User: The target is an NfeD-like C-terminal domain-containing protein from Bacteroidales, possibly just one domain of it.

Target sequence: MVIRARSFNKVALKTDVDSKLTSSRDLGIEPGDEGITLSRLAPIGKARIKGITVEAKSMDELIDENTPVEVLRVDGYNVLVKRKEQTDIHA

Starting minibinder: SDEEIEALLKEVEDYIRSLQENEEFRKALEDLKRDYPEYNFSFDKQLNMIRKVMKEEPDKEKLEYLKNLRRLLPFIVDLVEEHAAEKAAQQ

Predicted starting complex, target first:
């Protein structure tokens, strides 16, 4: 039983030894990976990529919360993203 | 505060203009964008977005935006300089 997380207990532990704030690349985030924003990127905010919450940066636009994004580059803890194509908008 | 926003705005705009006026940086940026179209940084879009945020957003959002932009710009410069170094090595 994990004390602090009585609500959901970490876990049990399938822990990943690298739970300690390592870089986004160490967590397996790579260019081309997809995610979704958890906050507005204006131009920095939060995104969930591969189930991991990271700080994400947008290069050239404000990206609204809950928007699909694609990773362009990972540099330490920095994850640069772009808005994922939404060209298939049905009318 | 208004004073904090104005100081940060001046800092960020001066930095962007210094990059825009730097011919070597402009050429390197265009080379990066030619090789990697997804890195779609534009001085005009950034300056226009700054103007829009300063005109339309409440002070809290202005401040967050400017602080984030101040963090983003050096990262973009590093990307451009890395690519320029790679291009130079091709000679």
């Amino acid at each position: 039983m994990v004390i602090r997380a009585r609500s959901f207990n970490k876990v049990a532990l399938k822990t990943d030894v690298d739970s300690k704030l390592t870089s986004s690349r160490d967590l397996g985030i790579e260019p081309g990976d997809e995610g979704i924003t958890l906050s507005r990127l204006a131009p920095i905010g939060k995104a969930r990529i591969k189930g991991i919450t990271v700080e994400a940066k947008s290069m050239d636009e404000l990206i609204d919360e809950n928007t699909p994004v694609e990773v362009l580059r990972v540099d330490g803890y920095n994850v640069l993203v772009k808005r994922k194509e939404q060209t298939d908008i049905h009318a | 505060s208004d004073e904090e926003i104005e100081a940060l705005l001046k800092e960020v705009e001066d930095y962007i203009r210094s990059l825009q006026e730097n011919e070597e940086f402009r050429k390197a940026l265009e080379d990066l964008k030619r090789d990697y179209p997804e890195y779609n940084f534009s001085f005009d879009k950034q300056l226009n977005m700054i103007r829009k945020v300063m005109k339309e957003e409440p002070d809290k959002e202005k401040l967050e935006y400017l602080k984030n932009l101040r963090r983003l710009l050096p990262f973009i410069v590093d990307l451009v300089e890395e690519h320029a170094a790679e291009k130079a090595a091709q000679q």

What is the site like?

Advisor: It spans strands and loops, with the target's nonpolar P43, I44, M59, L72 and L80 among its charged R40, E55, K57, D60 and R73. All structures and outcomes here are computed, not measured. Each trial is compared with the reference, the best design so far.

User: Binder Y39, in a loop, rests on target M59, L72 and L80, and F75, in helix 4, on target N78 and L80. What do Y39S and F75M do?

Advisor: The design ranks far lower, with no reliable placement on the target. Removing both rings probably costs nonpolar packing, though their effects cannot be separated.

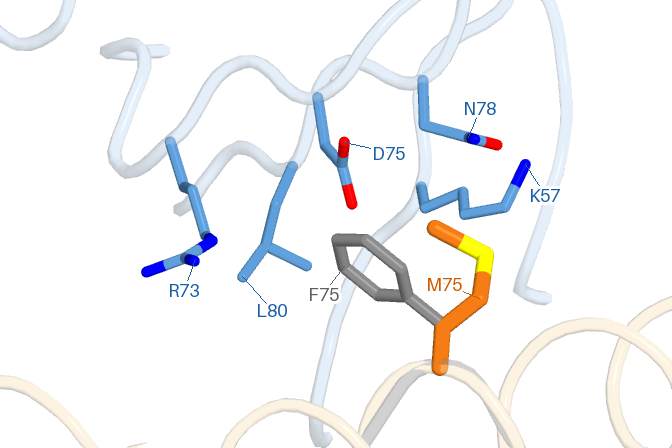
F75M, with the old side chain gray, the new one orange, and target K57, R73, N78 and L80 blue. Throughout, dashed lines are the polar contacts of just the one model drawn; the text goes by what most predictions agree on, which may be fewer bonds.

User: In helix 4, binder R71 touches target I44 and pairs with target E55, near the like-charged K57. Binder L72 meets target P43 and K57. What about R71I and L72M?

Advisor: They rank about level with the reference, which stays. I71 keeps target I44 but loses the salt bridge, M72 adds target M59, and binder F75 gains target K57. Extra packing and less repulsion may offset the lost pairing.

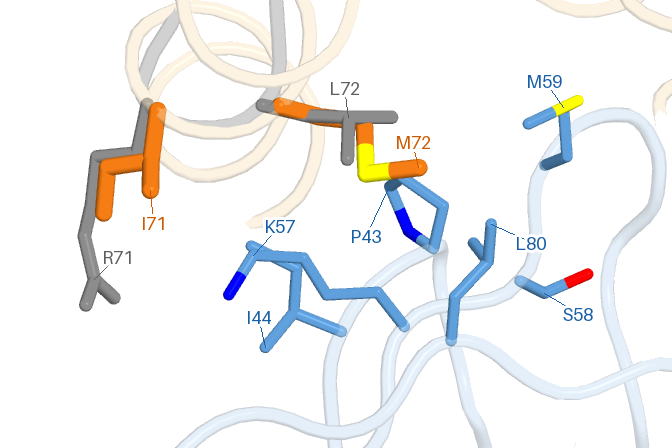
R71I and L72M with target P43, I44, K57 and M59.

User: And Y65H with L69I in that helix? Y65 covers target A42, P43 and L62, while L69 grazes target P43.

Advisor: This scores far below the reference. H65 hydrogen-bonds to the target's A42 backbone and I69 leans on target P43, but the tyrosine's packing disappears. Binder K45 also loses target D60, and R71 loses target I44. The larger ring probably suits this surface better.

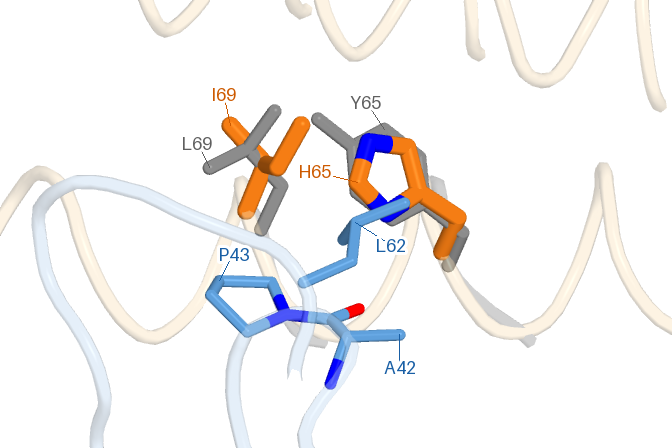
Y65H and L69I beside target A42, P43 and L62.

User: Binder loop residue F41 touches target M59, and E82 in helix 4 pairs with target R73. How do F41K and E82D fare?

Advisor: They are predicted to diminish binding. K41 still touches target M59, bonds to its backbone and pairs with target D60, but binder Q46 and K45 lose those same polar links. D82 loses target R73, probably because aspartate is too short.

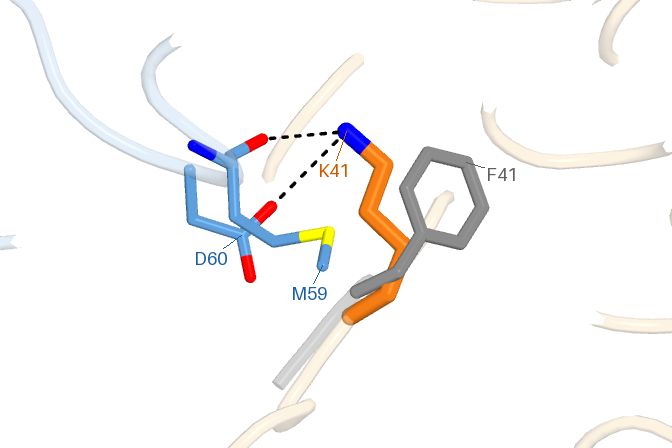
F41K beside target M59 and D60.

User: In that loop, E38 lies against target L72 and N40 brushes target M59 and D60. What follows from E38D and N40P?

Advisor: The design ranks much lower. P40 contacts target M59, D60 and L72, but D38 has no stable partner, the binder shifts, and its E82 loses target R73. Shorter reach or proline's rigid backbone may disturb the loop's fit.

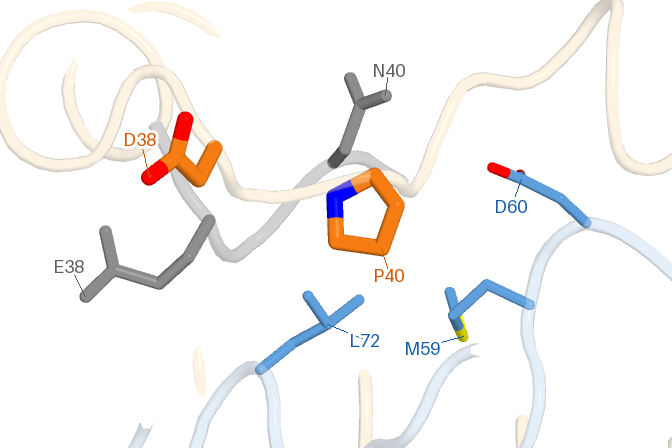
E38D and N40P with target M59, D60 and L72.

User: What about S42A and M49H? Binder loop residue S42 has no lasting target contact, and M49 in helix 3 touches target E61 and L62.

Advisor: The pair ranks higher and becomes the reference. H49 keeps those partners, binder A42 still has none, and binder F75 gains target K57. A polar ring may suit the acidic edge of the site, but neither change is tested alone.

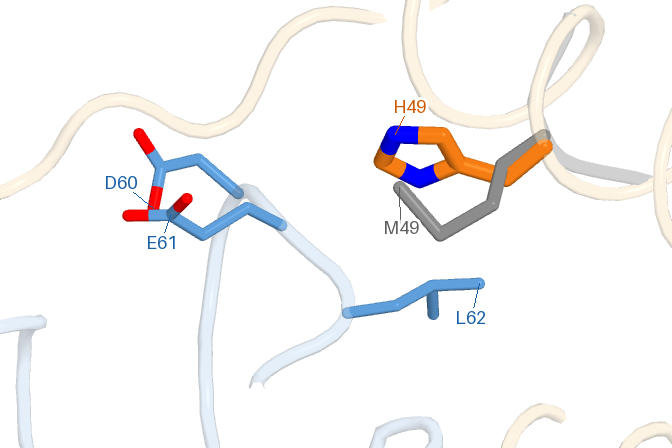
M49H beside target D60, E61 and L62.

User: Binder Y39 still covers target M59, L72 and L80, and Y65 covers target A42, P43 and L62. What happens with Y39D and Y65T?

Advisor: They are predicted to diminish binding greatly, and no trustworthy pose emerges. As with the earlier tyrosine replacements, smaller polar side chains probably cannot cover these nonpolar patches.

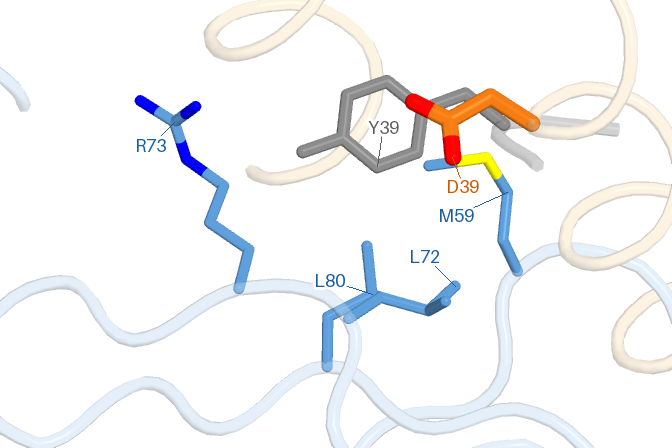
Y39D with target M59, L72, R73 and L80.

User: And Y15R with E38N? Binder Y15, in helix 1, has no regular target partner, while E38 touches target L72.

Advisor: The variant scores far below the reference and cannot be placed with confidence. Losing glutamate's reach or charge could matter, as could disturbing the binder's own fold at position 15.

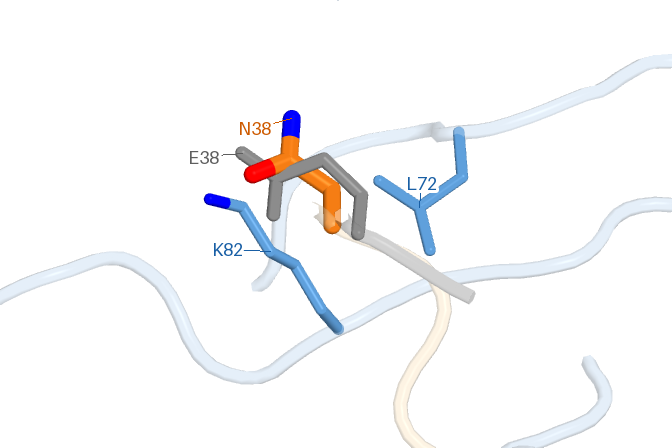
E38N beside target L72 and K82.

User: Suppose E38N comes with N40G, when binder E38 touches target L72 and N40 now rests on target D60.

Advisor: That ranks far lower. N38 only grazes target L72 and K82, and G40 hardly reaches target D60, although binder L79 gains target M59. The loop seems to lose its grip.

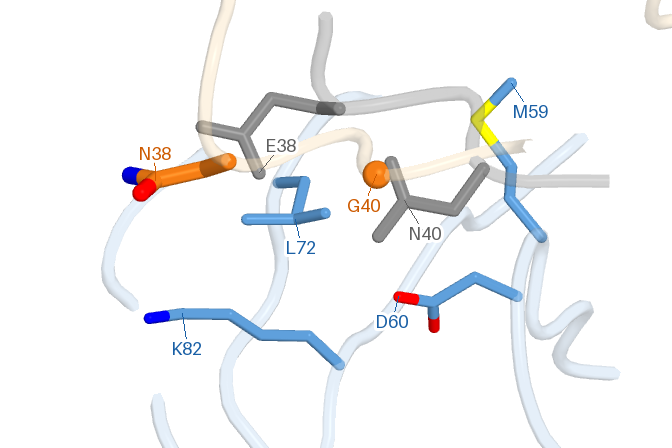
E38N and N40G with target M59, D60, L72 and K82.

User: What if N40G, removing the side chain on target D60, joins E21N, at a helix 1 position off the interface?

Advisor: The design scores much below the reference. G40 skims target D60, the binder moves, and its L79 picks up target M59. Glycine may loosen the loop in this sequence, though E21N could contribute.

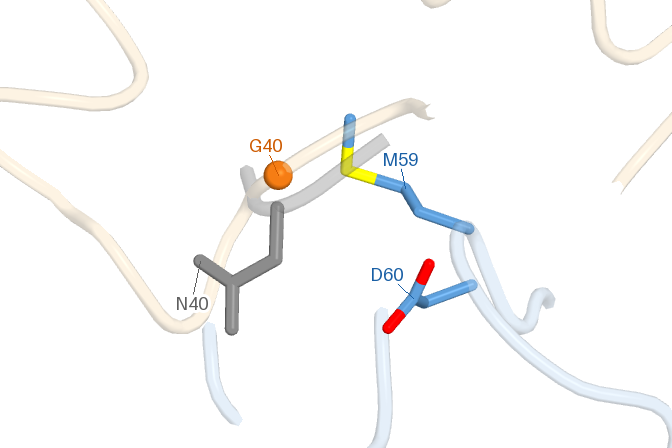
N40G near target M59 and D60.

User: How about E13L, E38N and N40G together? E13 in helix 1 has no stable target contact, while E38 and N40 meet target L72 and D60 respectively.

Advisor: They rank far lower, leaving no dependable pose to inspect. The same loop changes fare badly without E13L, so they are the likelier cause.

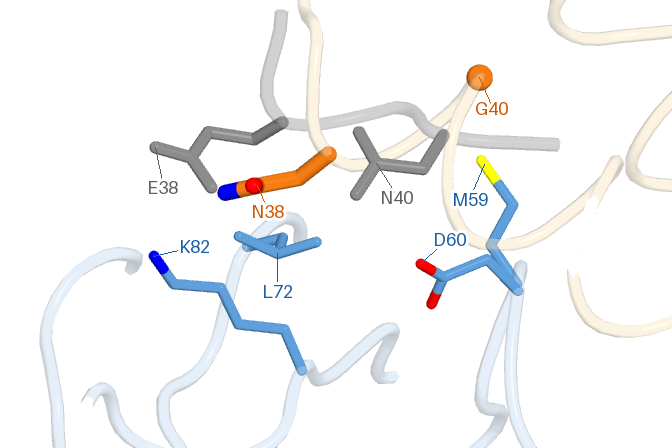
E38N and N40G alongside target M59, D60, L72 and K82.

User: And Q20E, at a helix 1 position without a target partner, plus E38N, replacing the glutamate on target L72?

Advisor: The pair is predicted to diminish binding sharply, and its placement is uncertain. Every variant replacing binder E38 has fared badly, suggesting that its length matters, although it never changes alone.

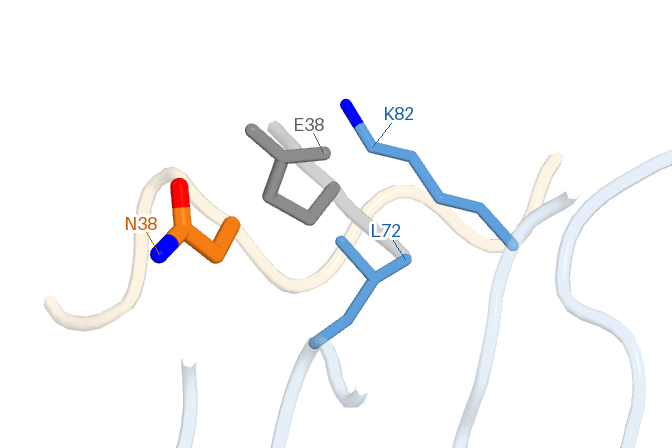
E38N near target L72 and K82.

User: Binder E86 in helix 4 has no lasting target contact, while N40 lies on target D60. What do N40G and E86A give?

Advisor: A design far below the reference. A86 finds no partner, G40 just brushes target D60, and the binder repositions. Loop flexibility is again a possible cause.

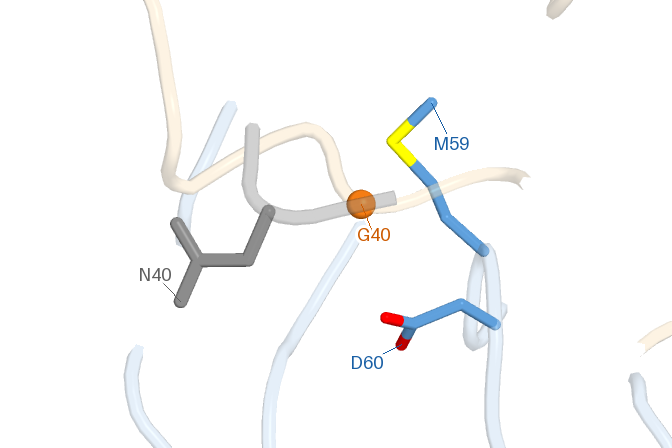
N40G with target M59 and D60.

User: What about P74D with E86A? Neither helix 4 residue holds a contact with the target.

Advisor: This scores above the reference and replaces it. Neither new residue gains a stable partner, and binder N68 loses its hydrogen bond to the target's I44 backbone, so contacts do not explain the gain. Removing a proline may steady the helix.

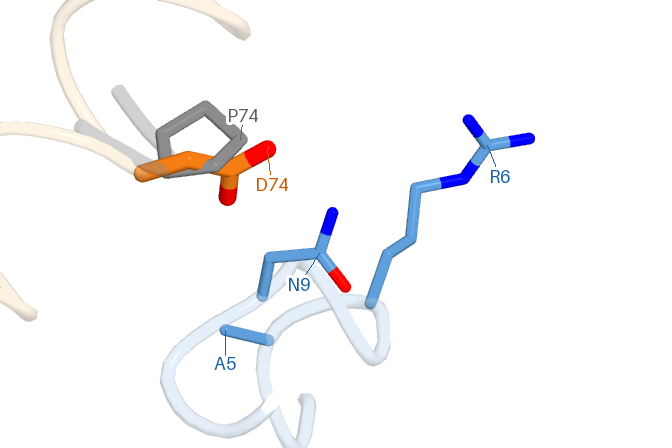
P74D with target A5, R6 and N9.

User: Binder loop residue E57 pairs with target R40, Y65 now covers target A42 and P43, and binder L72 meets target P43, K57 and M59. How do E57D, Y65M and L72K do?

Advisor: They rank much lower, with no credible pose. Shortening the acid, removing the ring and putting a charge into a largely nonpolar contact beside target K57 could each contribute.

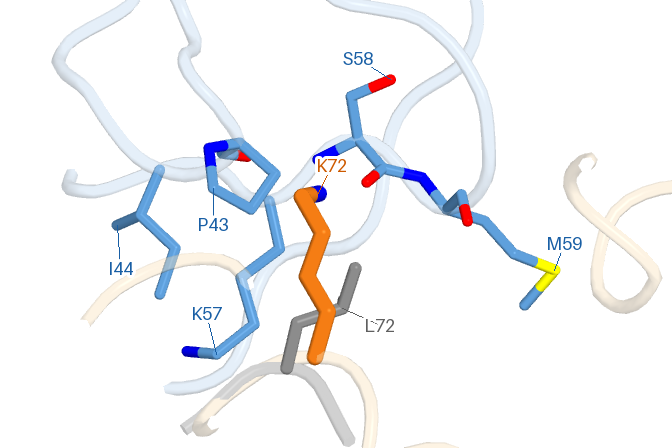
L72K among target P43, I44, K57 and M59.

User: In helix 3, Q46 hydrogen-bonds to the target's M59 backbone, while D78 in helix 4 has no regular target partner. What about Q46R and D78E?

Advisor: They are predicted to diminish binding greatly. R46 only skims target P43 and M59 through E61, and E78 stays unpartnered. The binder shifts: its Y36 gains target R73, but its H49, F75 and L79 lose the target's D60 backbone, L80 and R73 respectively. Arginine may be too bulky to replace glutamine here.

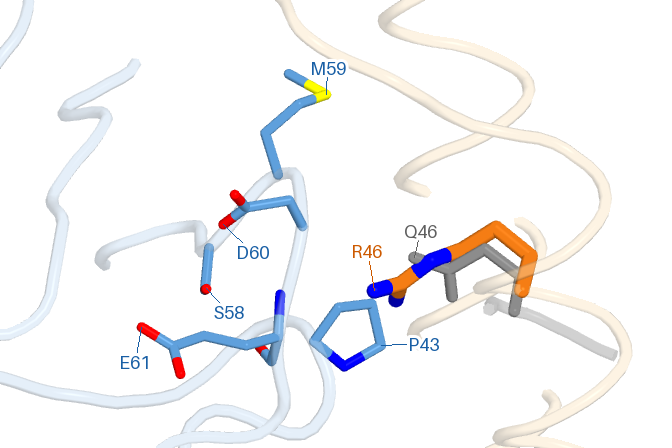
Q46R with target P43, M59, D60 and E61.

User: And Q20E, N40G and A42S, which restores the binder's loop serine? Of the old residues, only N40 steadily touches the target, at D60.

Advisor: The combination ranks higher and becomes the reference. G40 grazes target M59 and D60, E20 and S42 have no stable target contact, and binder F75 loses target L80, so contacts offer no explanation. Glycine's earlier poor results all come with binder A42. Serine might support a loop shape that tolerates it, though Q20E may also matter.

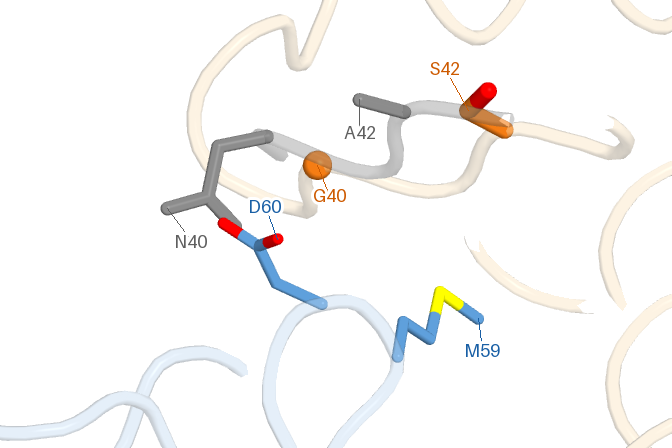
N40G and A42S near target M59 and D60.

User: Which design is best overall?

Advisor: This latest reference, carrying Q20E, N40G, M49H, P74D and E86A. It ranks far above the start, with a confidently predicted interface.

Final sequence: SDEEIEALLKEVEDYIRSLEENEEFRKALEDLKRDYPEYGFSFDKQLNHIRKVMKEEPDKEKLEYLKNLRRLLDFIVDLVEEHAAAKAAQQ

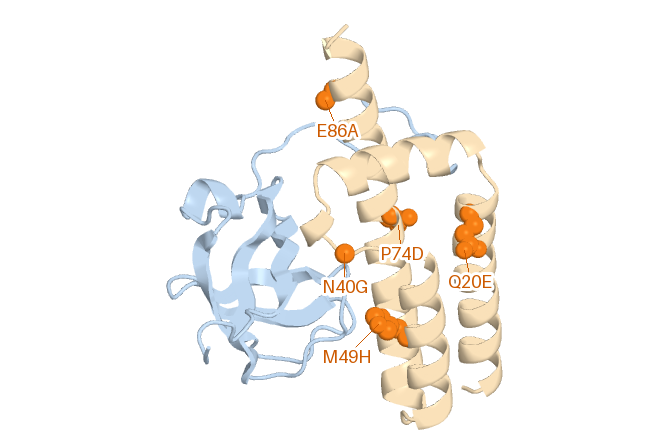
The final complex, with the target pale blue, the binder pale orange, and side chains that differ from the start as orange spheres.

User: What does this target want from a binder?

Advisor: The predictions favor aromatic and nonpolar side chains over the target's P43, M59, L72 and L80, supplied by binder Y39, F41, Y65, L72 and F75. Around them, binder K45, E57 and E82 complement the charges of target D60, R40 and R73. The best design also has a long acid at binder position 38 against target L72, glutamine at 46 for the target's M59 backbone, and histidine at 49 against target E61 and L62.

They disfavor shrinking the interface tyrosines, shortening the contacting acids, or putting arginine at binder position 46. Helix 4 may do better without its proline, while glycine at 40 appears to depend on the rest of the sequence. Since the changes all come in groups, these single-position preferences remain inferences.